# Fitting a minibinder to a Nocardioides sensory transduction regulator

The surface that this binder covers on its target, a sensory transduction regulator from Nocardioides, has two main parts. One is a set of strands and neighbouring loops, where charged side chains sit among aromatic rings. The other is a largely helical region toward the end of the chain, with its own mixture of hydrophobic and charged residues.

The target sequence: MSPVDVVRTWLEDNEIGFEETEDGTFSFSLPGERKLQTPVRLDLGPHSLGIHAFVCRRPDEQFERVYRWLLERNMKMYAVAFGIDHHGDIYLDARLPLSSVTTDDLDRLLGSVLTYADEAFNTILELGFESSIRKEWAWRIERGESTANLEAFRGWLEQ

The starting design, a minibinder of 93 residues: MSKEELEKIKEKFLERLKKYYEERNKKYEIEILIFNAKDKDGKKVVPIFLFVRETDKDTGEEASFEVDYAVSDDGVEIEDFIHSLSFHVNIFR

Each new design makes one or two substitutions, chosen by a script, in the best design so far. Every structure and every effect on binding described here comes from computation, not from experiment.

## The binder's helices and the strands between them

The first design puts leucine in place of Gly75, in a binder loop, and tyrosine in place of His83, in the binder's second helix. The pair is predicted to be deleterious. The model cannot place either this design or the starting one reliably on the target, so there are no trustworthy contacts to compare. Glycine allows backbone turns that leucine resists, but either substitution could be responsible.

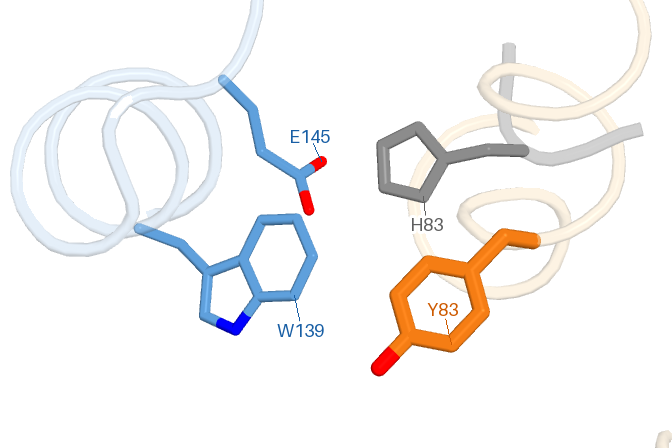
Tyrosine in place of His83 near target Trp139 and Glu145, with the old binder laid onto the new pose; in close-ups, the old side chain is gray, the new one orange and target residues blue. Here and below, any dashes link polar atoms that lie close in one sampled model; the description keeps to bonds found in a majority of the models.

With serine in place of His83 and valine in place of His88, both in the second helix, the binder is less likely to bind, by the model. Its position on the target stays uncertain. Neither serine nor valine is a strong helix former, so a less stable helix is one possible reason.

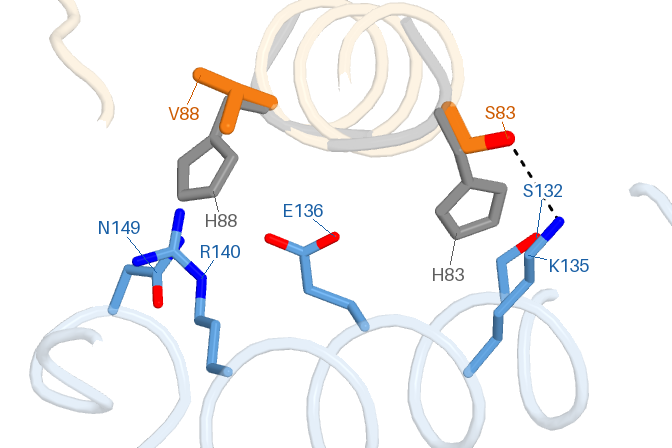
Serine in place of His83 and valine in place of His88, with target Ser132, Lys135, Glu136, Arg140 and Asn149.

Glutamine in place of Glu23, in the binder's first helix, is predicted to be deleterious. The substitution removes a negative charge while keeping nearly the same shape. Without a settled arrangement of the two proteins, the loss cannot be traced to any contact.

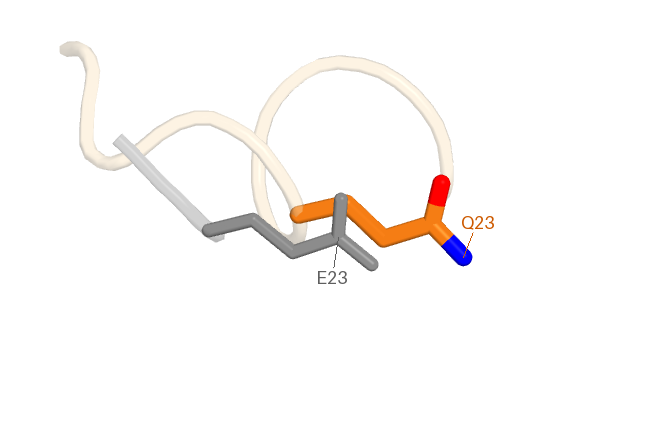
Glutamine in place of Glu23, with the old binder laid onto the new pose and no target residue close enough to draw.

The next design has lysine in place of Arg53, in the binder's third strand, and valine in place of Ile91, in its second helix. The predicted effect is neutral, and neither substitution is kept. Placement remains unresolved, but both changes are conservative: one preserves a positive charge, the other a branched hydrophobic side chain.

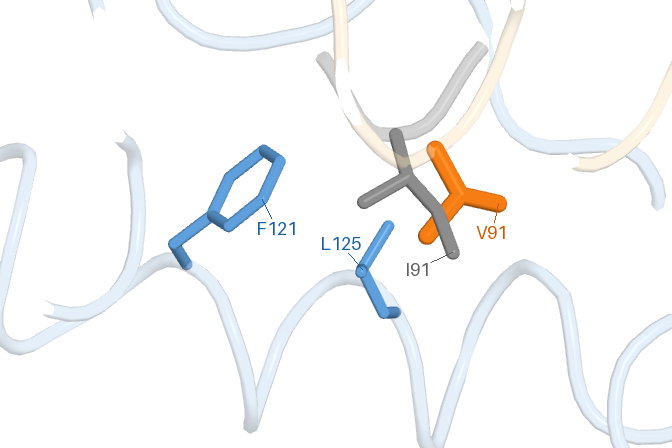
Valine in place of Ile91, with target Phe121 and Leu125.

Lysine in place of Ala70, in the binder's fourth strand, together with tyrosine in place of Phe87, in the second helix, makes binding less likely in the model. Both bring polar groups to nonpolar positions, which could be costly if those positions are buried. No reliable contacts are available to test that idea or separate the two.

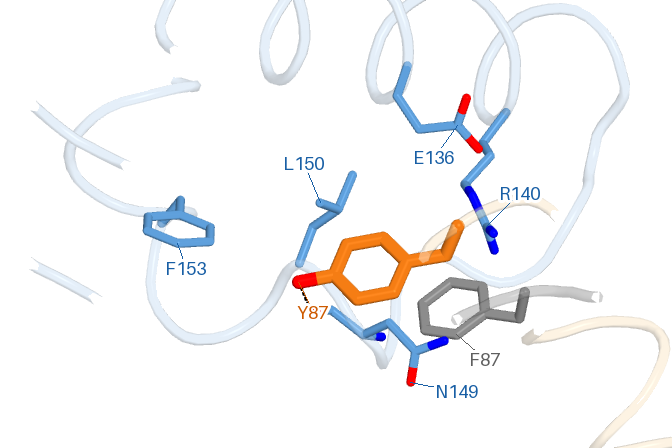
Tyrosine in place of Phe87, with target Glu136, Arg140, Asn149, Leu150 and Phe153 and the old binder laid onto the new pose.

Alanine in place of Val71, also in the fourth strand, is predicted to be neutral and is not carried forward. Trimming this side chain leaves the model just as unsure where the binder sits.

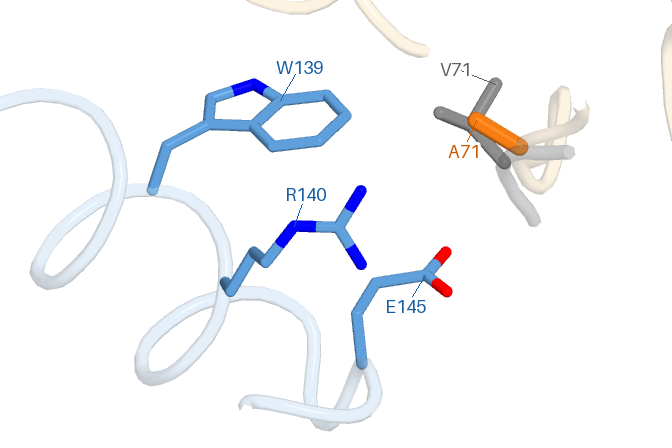
Alanine in place of Val71, with target Trp139, Arg140 and Glu145.

A design with asparagine in place of Arg24, in the first helix, and isoleucine in place of Ser84, in the second, is less likely to bind, by the model. It gives up a positive charge and trades a small polar side chain for a bulky hydrophobic one. Again the placement is too uncertain to explain the result, and the starting sequence remains the best design so far.

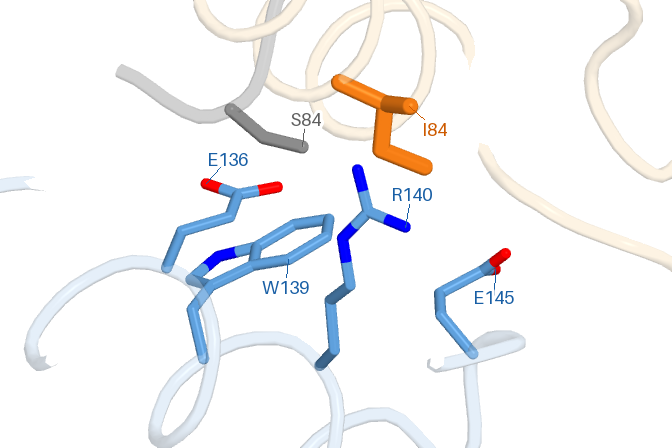
Isoleucine in place of Ser84, with target Glu136, Trp139, Arg140 and Glu145.

## Around the target's Arg57 and Phe54

Phenylalanine in place of Asn90, near the end of the binder's second helix, is predicted to be strongly beneficial. The binder now takes a well-defined position, in which its Phe90 makes a backbone hydrogen bond with the target's Arg57. That bond alone does not explain why a phenylalanine helps so much. Asparagine is a poor helix former, so one inference is that the substitution steadies the end of the helix while making it more hydrophobic. This becomes the best design so far, and Phe90 is carried forward.

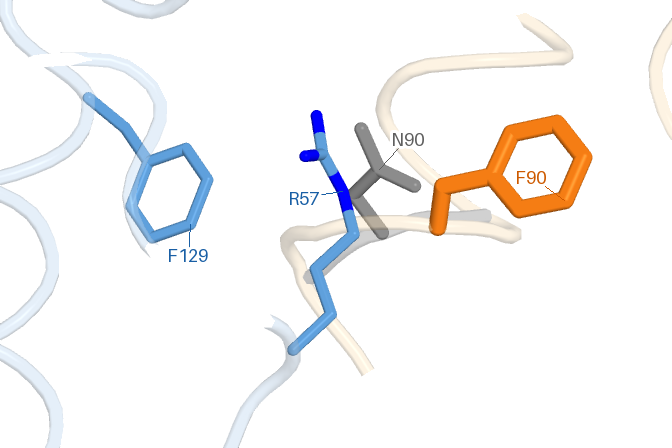
Phenylalanine in place of Asn90, with target Arg57 and Phe129.

Phenylalanine in place of Tyr20, in the binder's first helix, is predicted to be strongly deleterious. Only a hydroxyl group is removed, and both rings rest against the target's Arg57. The differences appear elsewhere: backbone hydrogen bonds vanish between binder Glu62 and target Ser27, and between binder Glu66 and target Gln37. A close approach of like charges, binder Glu61 and target Asp43, also goes. The hydroxyl may indirectly help hold the fourth strand against the target, though the local contacts do not show how. Tyr20 stays.

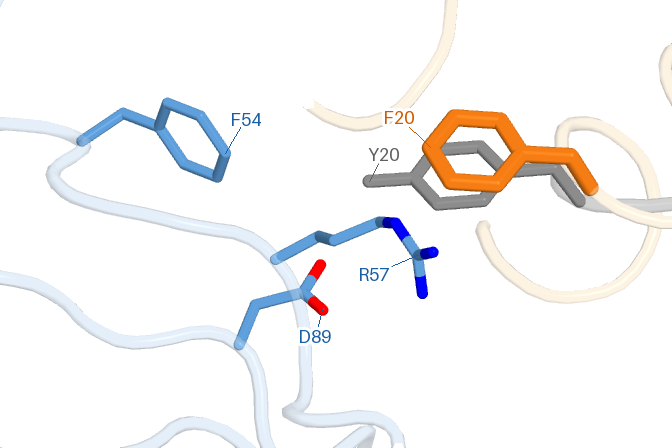
Phenylalanine in place of Tyr20, with target Phe54, Arg57 and Asp89.

With valine in place of Arg93, at the tip of the binder's tail, the design is far less likely to bind, by the model. The arginine lies against the target's Phe54 and makes a backbone hydrogen bond with the target's Lys35, whereas valine only grazes that lysine. Binder Phe90 gains packing against target Arg57, and binder Glu62 leaves the like-charged target Glu19, but the backbone bond from binder Glu66 to target Gln37 is lost. A short, branched side chain probably cannot anchor the tail as a long one does, and Arg93 is retained.

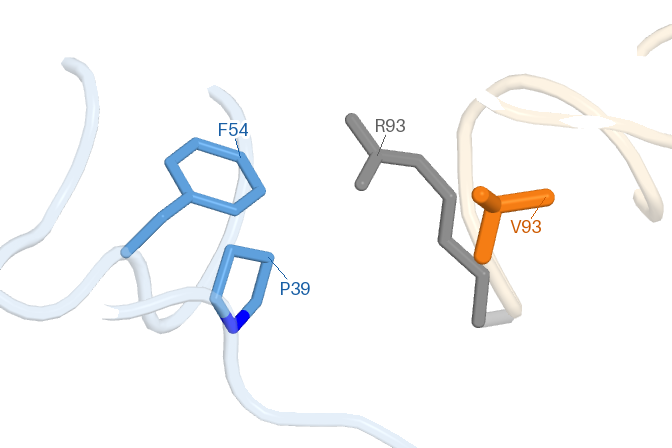
Valine in place of Arg93, with target Pro39 and Phe54.

## Along the target's strands

Phenylalanine in place of Glu61, in the binder's fourth strand, is predicted to be beneficial. The glutamate forms a salt bridge with the target's Arg41, but also sits close to the target's negatively charged Asp43. Phenylalanine gives up the salt bridge, keeps contact with Arg41, and settles among target Pro39, Phe54 and Tyr91. An uncharged ring seems to suit this partly aromatic patch better than an acid that is both attracted and repelled. Phe61 joins Phe90 in the best design so far.

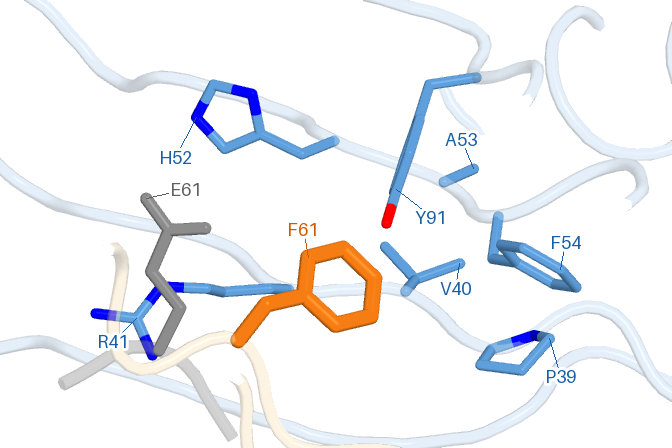
Phenylalanine in place of Glu61, with target Pro39, Val40, Arg41, His52, Ala53, Phe54 and Tyr91.

Further along the same strand, alanine in place of Ser64 makes binding less likely in the model. The serine only brushes the target's Gln37 and Pro39. With alanine, the whole binder sits differently, and this position lightly meets the target's Arg57 instead. Such faint contacts do not explain the rearrangement, and the serine is kept.

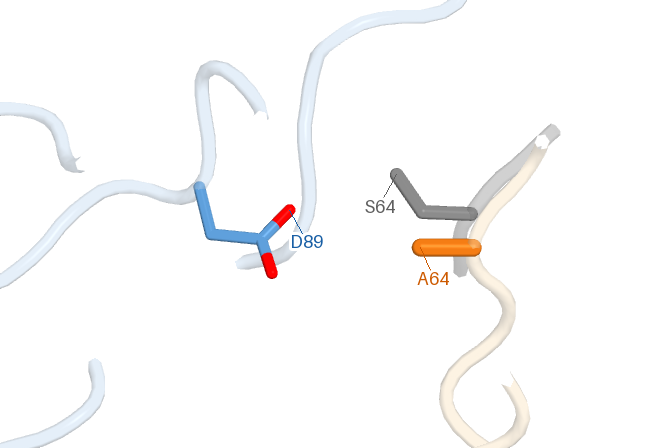
Alanine in place of Ser64, with target Asp89 and the old binder laid onto the new pose.

The prediction for aspartate in place of Glu66, again in the fourth strand, is neutral. Both residues make a backbone hydrogen bond with the target's Gln37, so shortening the side chain while keeping its charge apparently disturbs little. The best design so far keeps its glutamate.

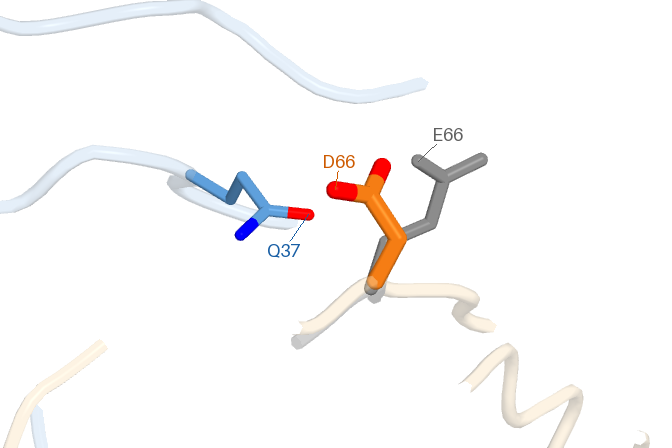
Aspartate in place of Glu66, with target Gln37.

Threonine in place of Arg53, in the third strand, leaves the design about as likely to bind, by the model, and is not adopted. The arginine's salt bridge with target Glu19 disappears, and threonine finds no lasting partner. However, binder Glu62 also stops crowding that same negative charge, so the lost attraction and the relieved repulsion may roughly cancel. The salt bridge may also simply be worth little.

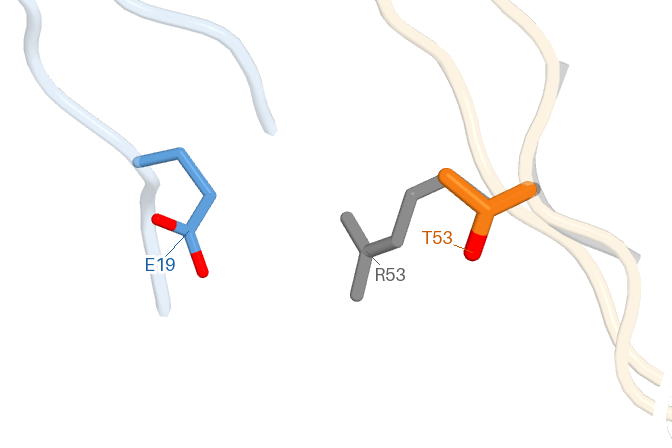
Threonine in place of Arg53, with target Glu19.

## The target's helical face, with a return to its strands

Tyrosine in place of Val76, in the loop before the binder's second helix, is predicted to be neutral. Valine already nestles against the target's Trp139 and Arg143. Tyrosine does the same and reaches the target's Glu145 with a hydrogen bond, but binder Ser72 loses its backbone hydrogen bond to target Arg143. The larger residue appears to trade one interaction for another, and Val76 remains.

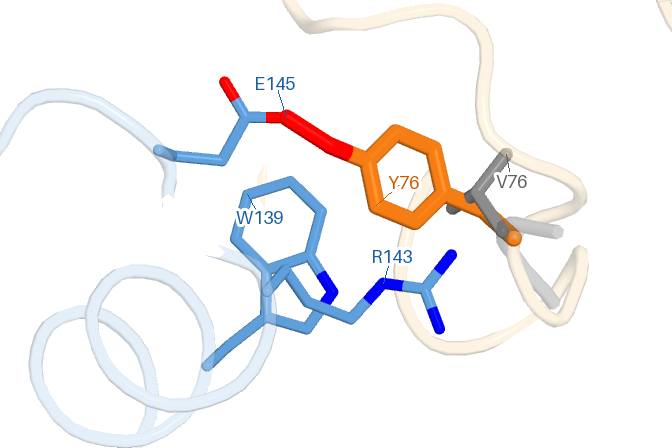
Tyrosine in place of Val76, with target Trp139, Arg143 and Glu145.

Combining aspartate in place of His88, in the second helix, with tyrosine in place of Phe92, in the tail, has a neutral predicted effect. Aspartate preserves the histidine's hydrogen bond to target Asn149 and adds a salt bridge with target Arg140. Tyrosine keeps the ring's contacts with target Phe121, Leu125 and Asn149, but loses the one with target Phe153. A gain at one position could mask a loss at the other, or both could matter little. Neither is carried forward.

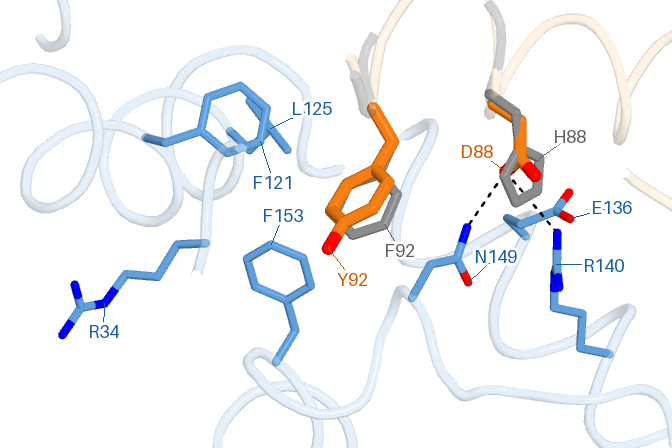
Tyrosine in place of Phe92 and aspartate in place of His88, with target Arg34, Phe121, Leu125, Glu136, Arg140, Asn149 and Phe153.

On the binder's strands, glutamate in place of Arg53 and tyrosine in place of Phe61 are together predicted to be neutral. Position 53 goes from a salt bridge with target Glu19 to facing it with a like charge. The ring at 61 still leans on target Arg41 but leaves target Pro39, Phe54 and Tyr91, and binder Asp74 loses a backbone hydrogen bond to target Arg143. These contacts look poorer and do not account for the unchanged outcome. They suggest that the earlier gain at 61 owes more to replacing an acid with a ring than to phenylalanine's exact fit. Both substitutions are dropped.

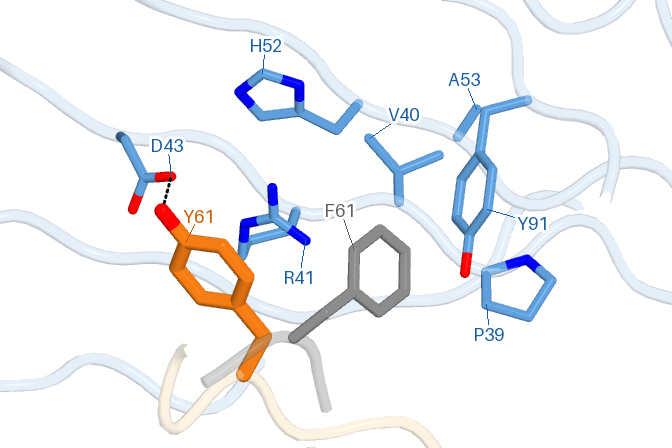
Tyrosine in place of Phe61, with target Pro39, Val40, Arg41, Asp43, His52, Ala53 and Tyr91.

With valine in place of Ala70, in the fourth strand, and glutamate in place of His83, in the second helix, the design is more likely to bind, by the model. Alanine has no consistent contact with the target, and valine only just reaches the target's Arg140. Histidine rests against the target's Lys135, while glutamate forms a salt bridge with it. New packing also appears between binder Val71 and target Glu145, binder His88 and target Glu136, and binder Ile91 and target Arg57.

Glutamate offers the lysine an opposite charge, which the tyrosine and serine tried earlier at 83 lack, and valine generally suits a strand better than alanine or lysine does. Either effect could contribute, but no design changes these positions alone, so the credit belongs to the pair. Both are kept.

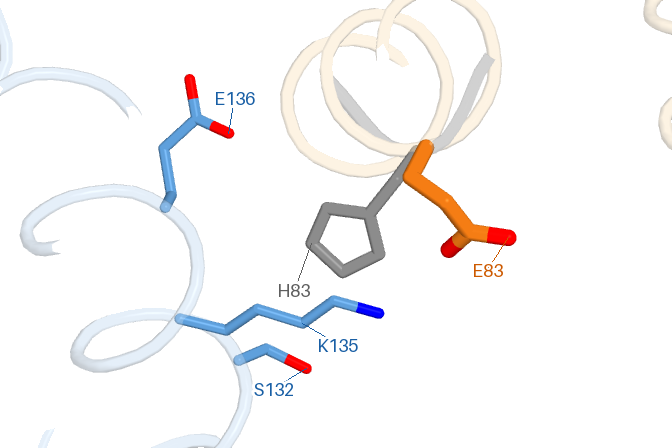
Glutamate in place of His83, with target Ser132, Lys135 and Glu136.

## The whole interface

The best design overall carries Phe61, Val70, Glu83 and Phe90. By the model, it is far more likely to bind than the starting design, and its interface is predicted with confidence.

Its sequence: MSKEELEKIKEKFLERLKKYYEERNKKYEIEILIFNAKDKDGKKVVPIFLFVRETDKDTGFEASFEVDYVVSDDGVEIEDFIESLSFHVFIFR

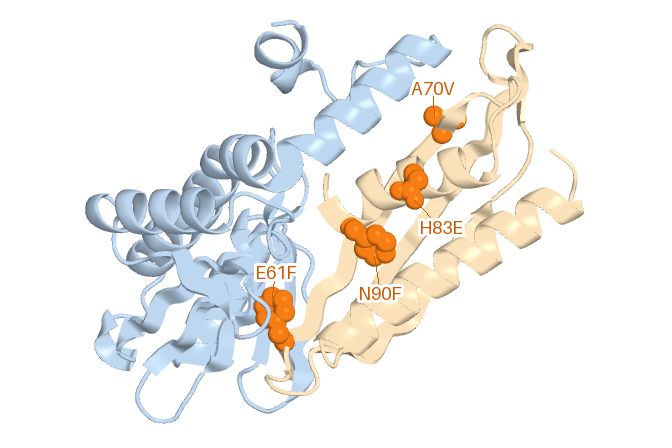
The whole final complex, with the target pale blue, the binder pale orange and the side chains that differ from the start as orange spheres.

Against the target's helices, the predictions favor a binder whose second helix ends in large hydrophobic residues. Phenylalanine at 90, beside target Arg57, brings the largest predicted gain. Around it, binder Phe87 lies against target Ile133 and Leu150, binder Ile91 against target Leu125 and Phe129, and binder Phe92 against a patch including target Phe121 and Phe153. The favored polar partners are a hydrogen-bonding side chain at 88 for target Asn149 and glutamate at 83 for target Lys135, the latter accompanied by valine at 70. Binder Val71 and Val76 cover target Trp139.

Along the target's strands, the predictions favor an uncharged aromatic ring at binder position 61, against target Arg41, and a fourth strand that keeps its backbone hydrogen bonds. The bond from position 66 to target Gln37 is missing in both strongly deleterious designs, although either acidic side chain can maintain it. Charge at binder position 53 appears to matter little.

The changes to avoid, by the model, are removing the hydroxyl from binder Tyr20 or Ser64 and shortening Arg93 to valine, even though neither Ser64 nor Arg93 is among the final design's main contacts. Each of these substitutions alters the modelled interface well beyond its own position.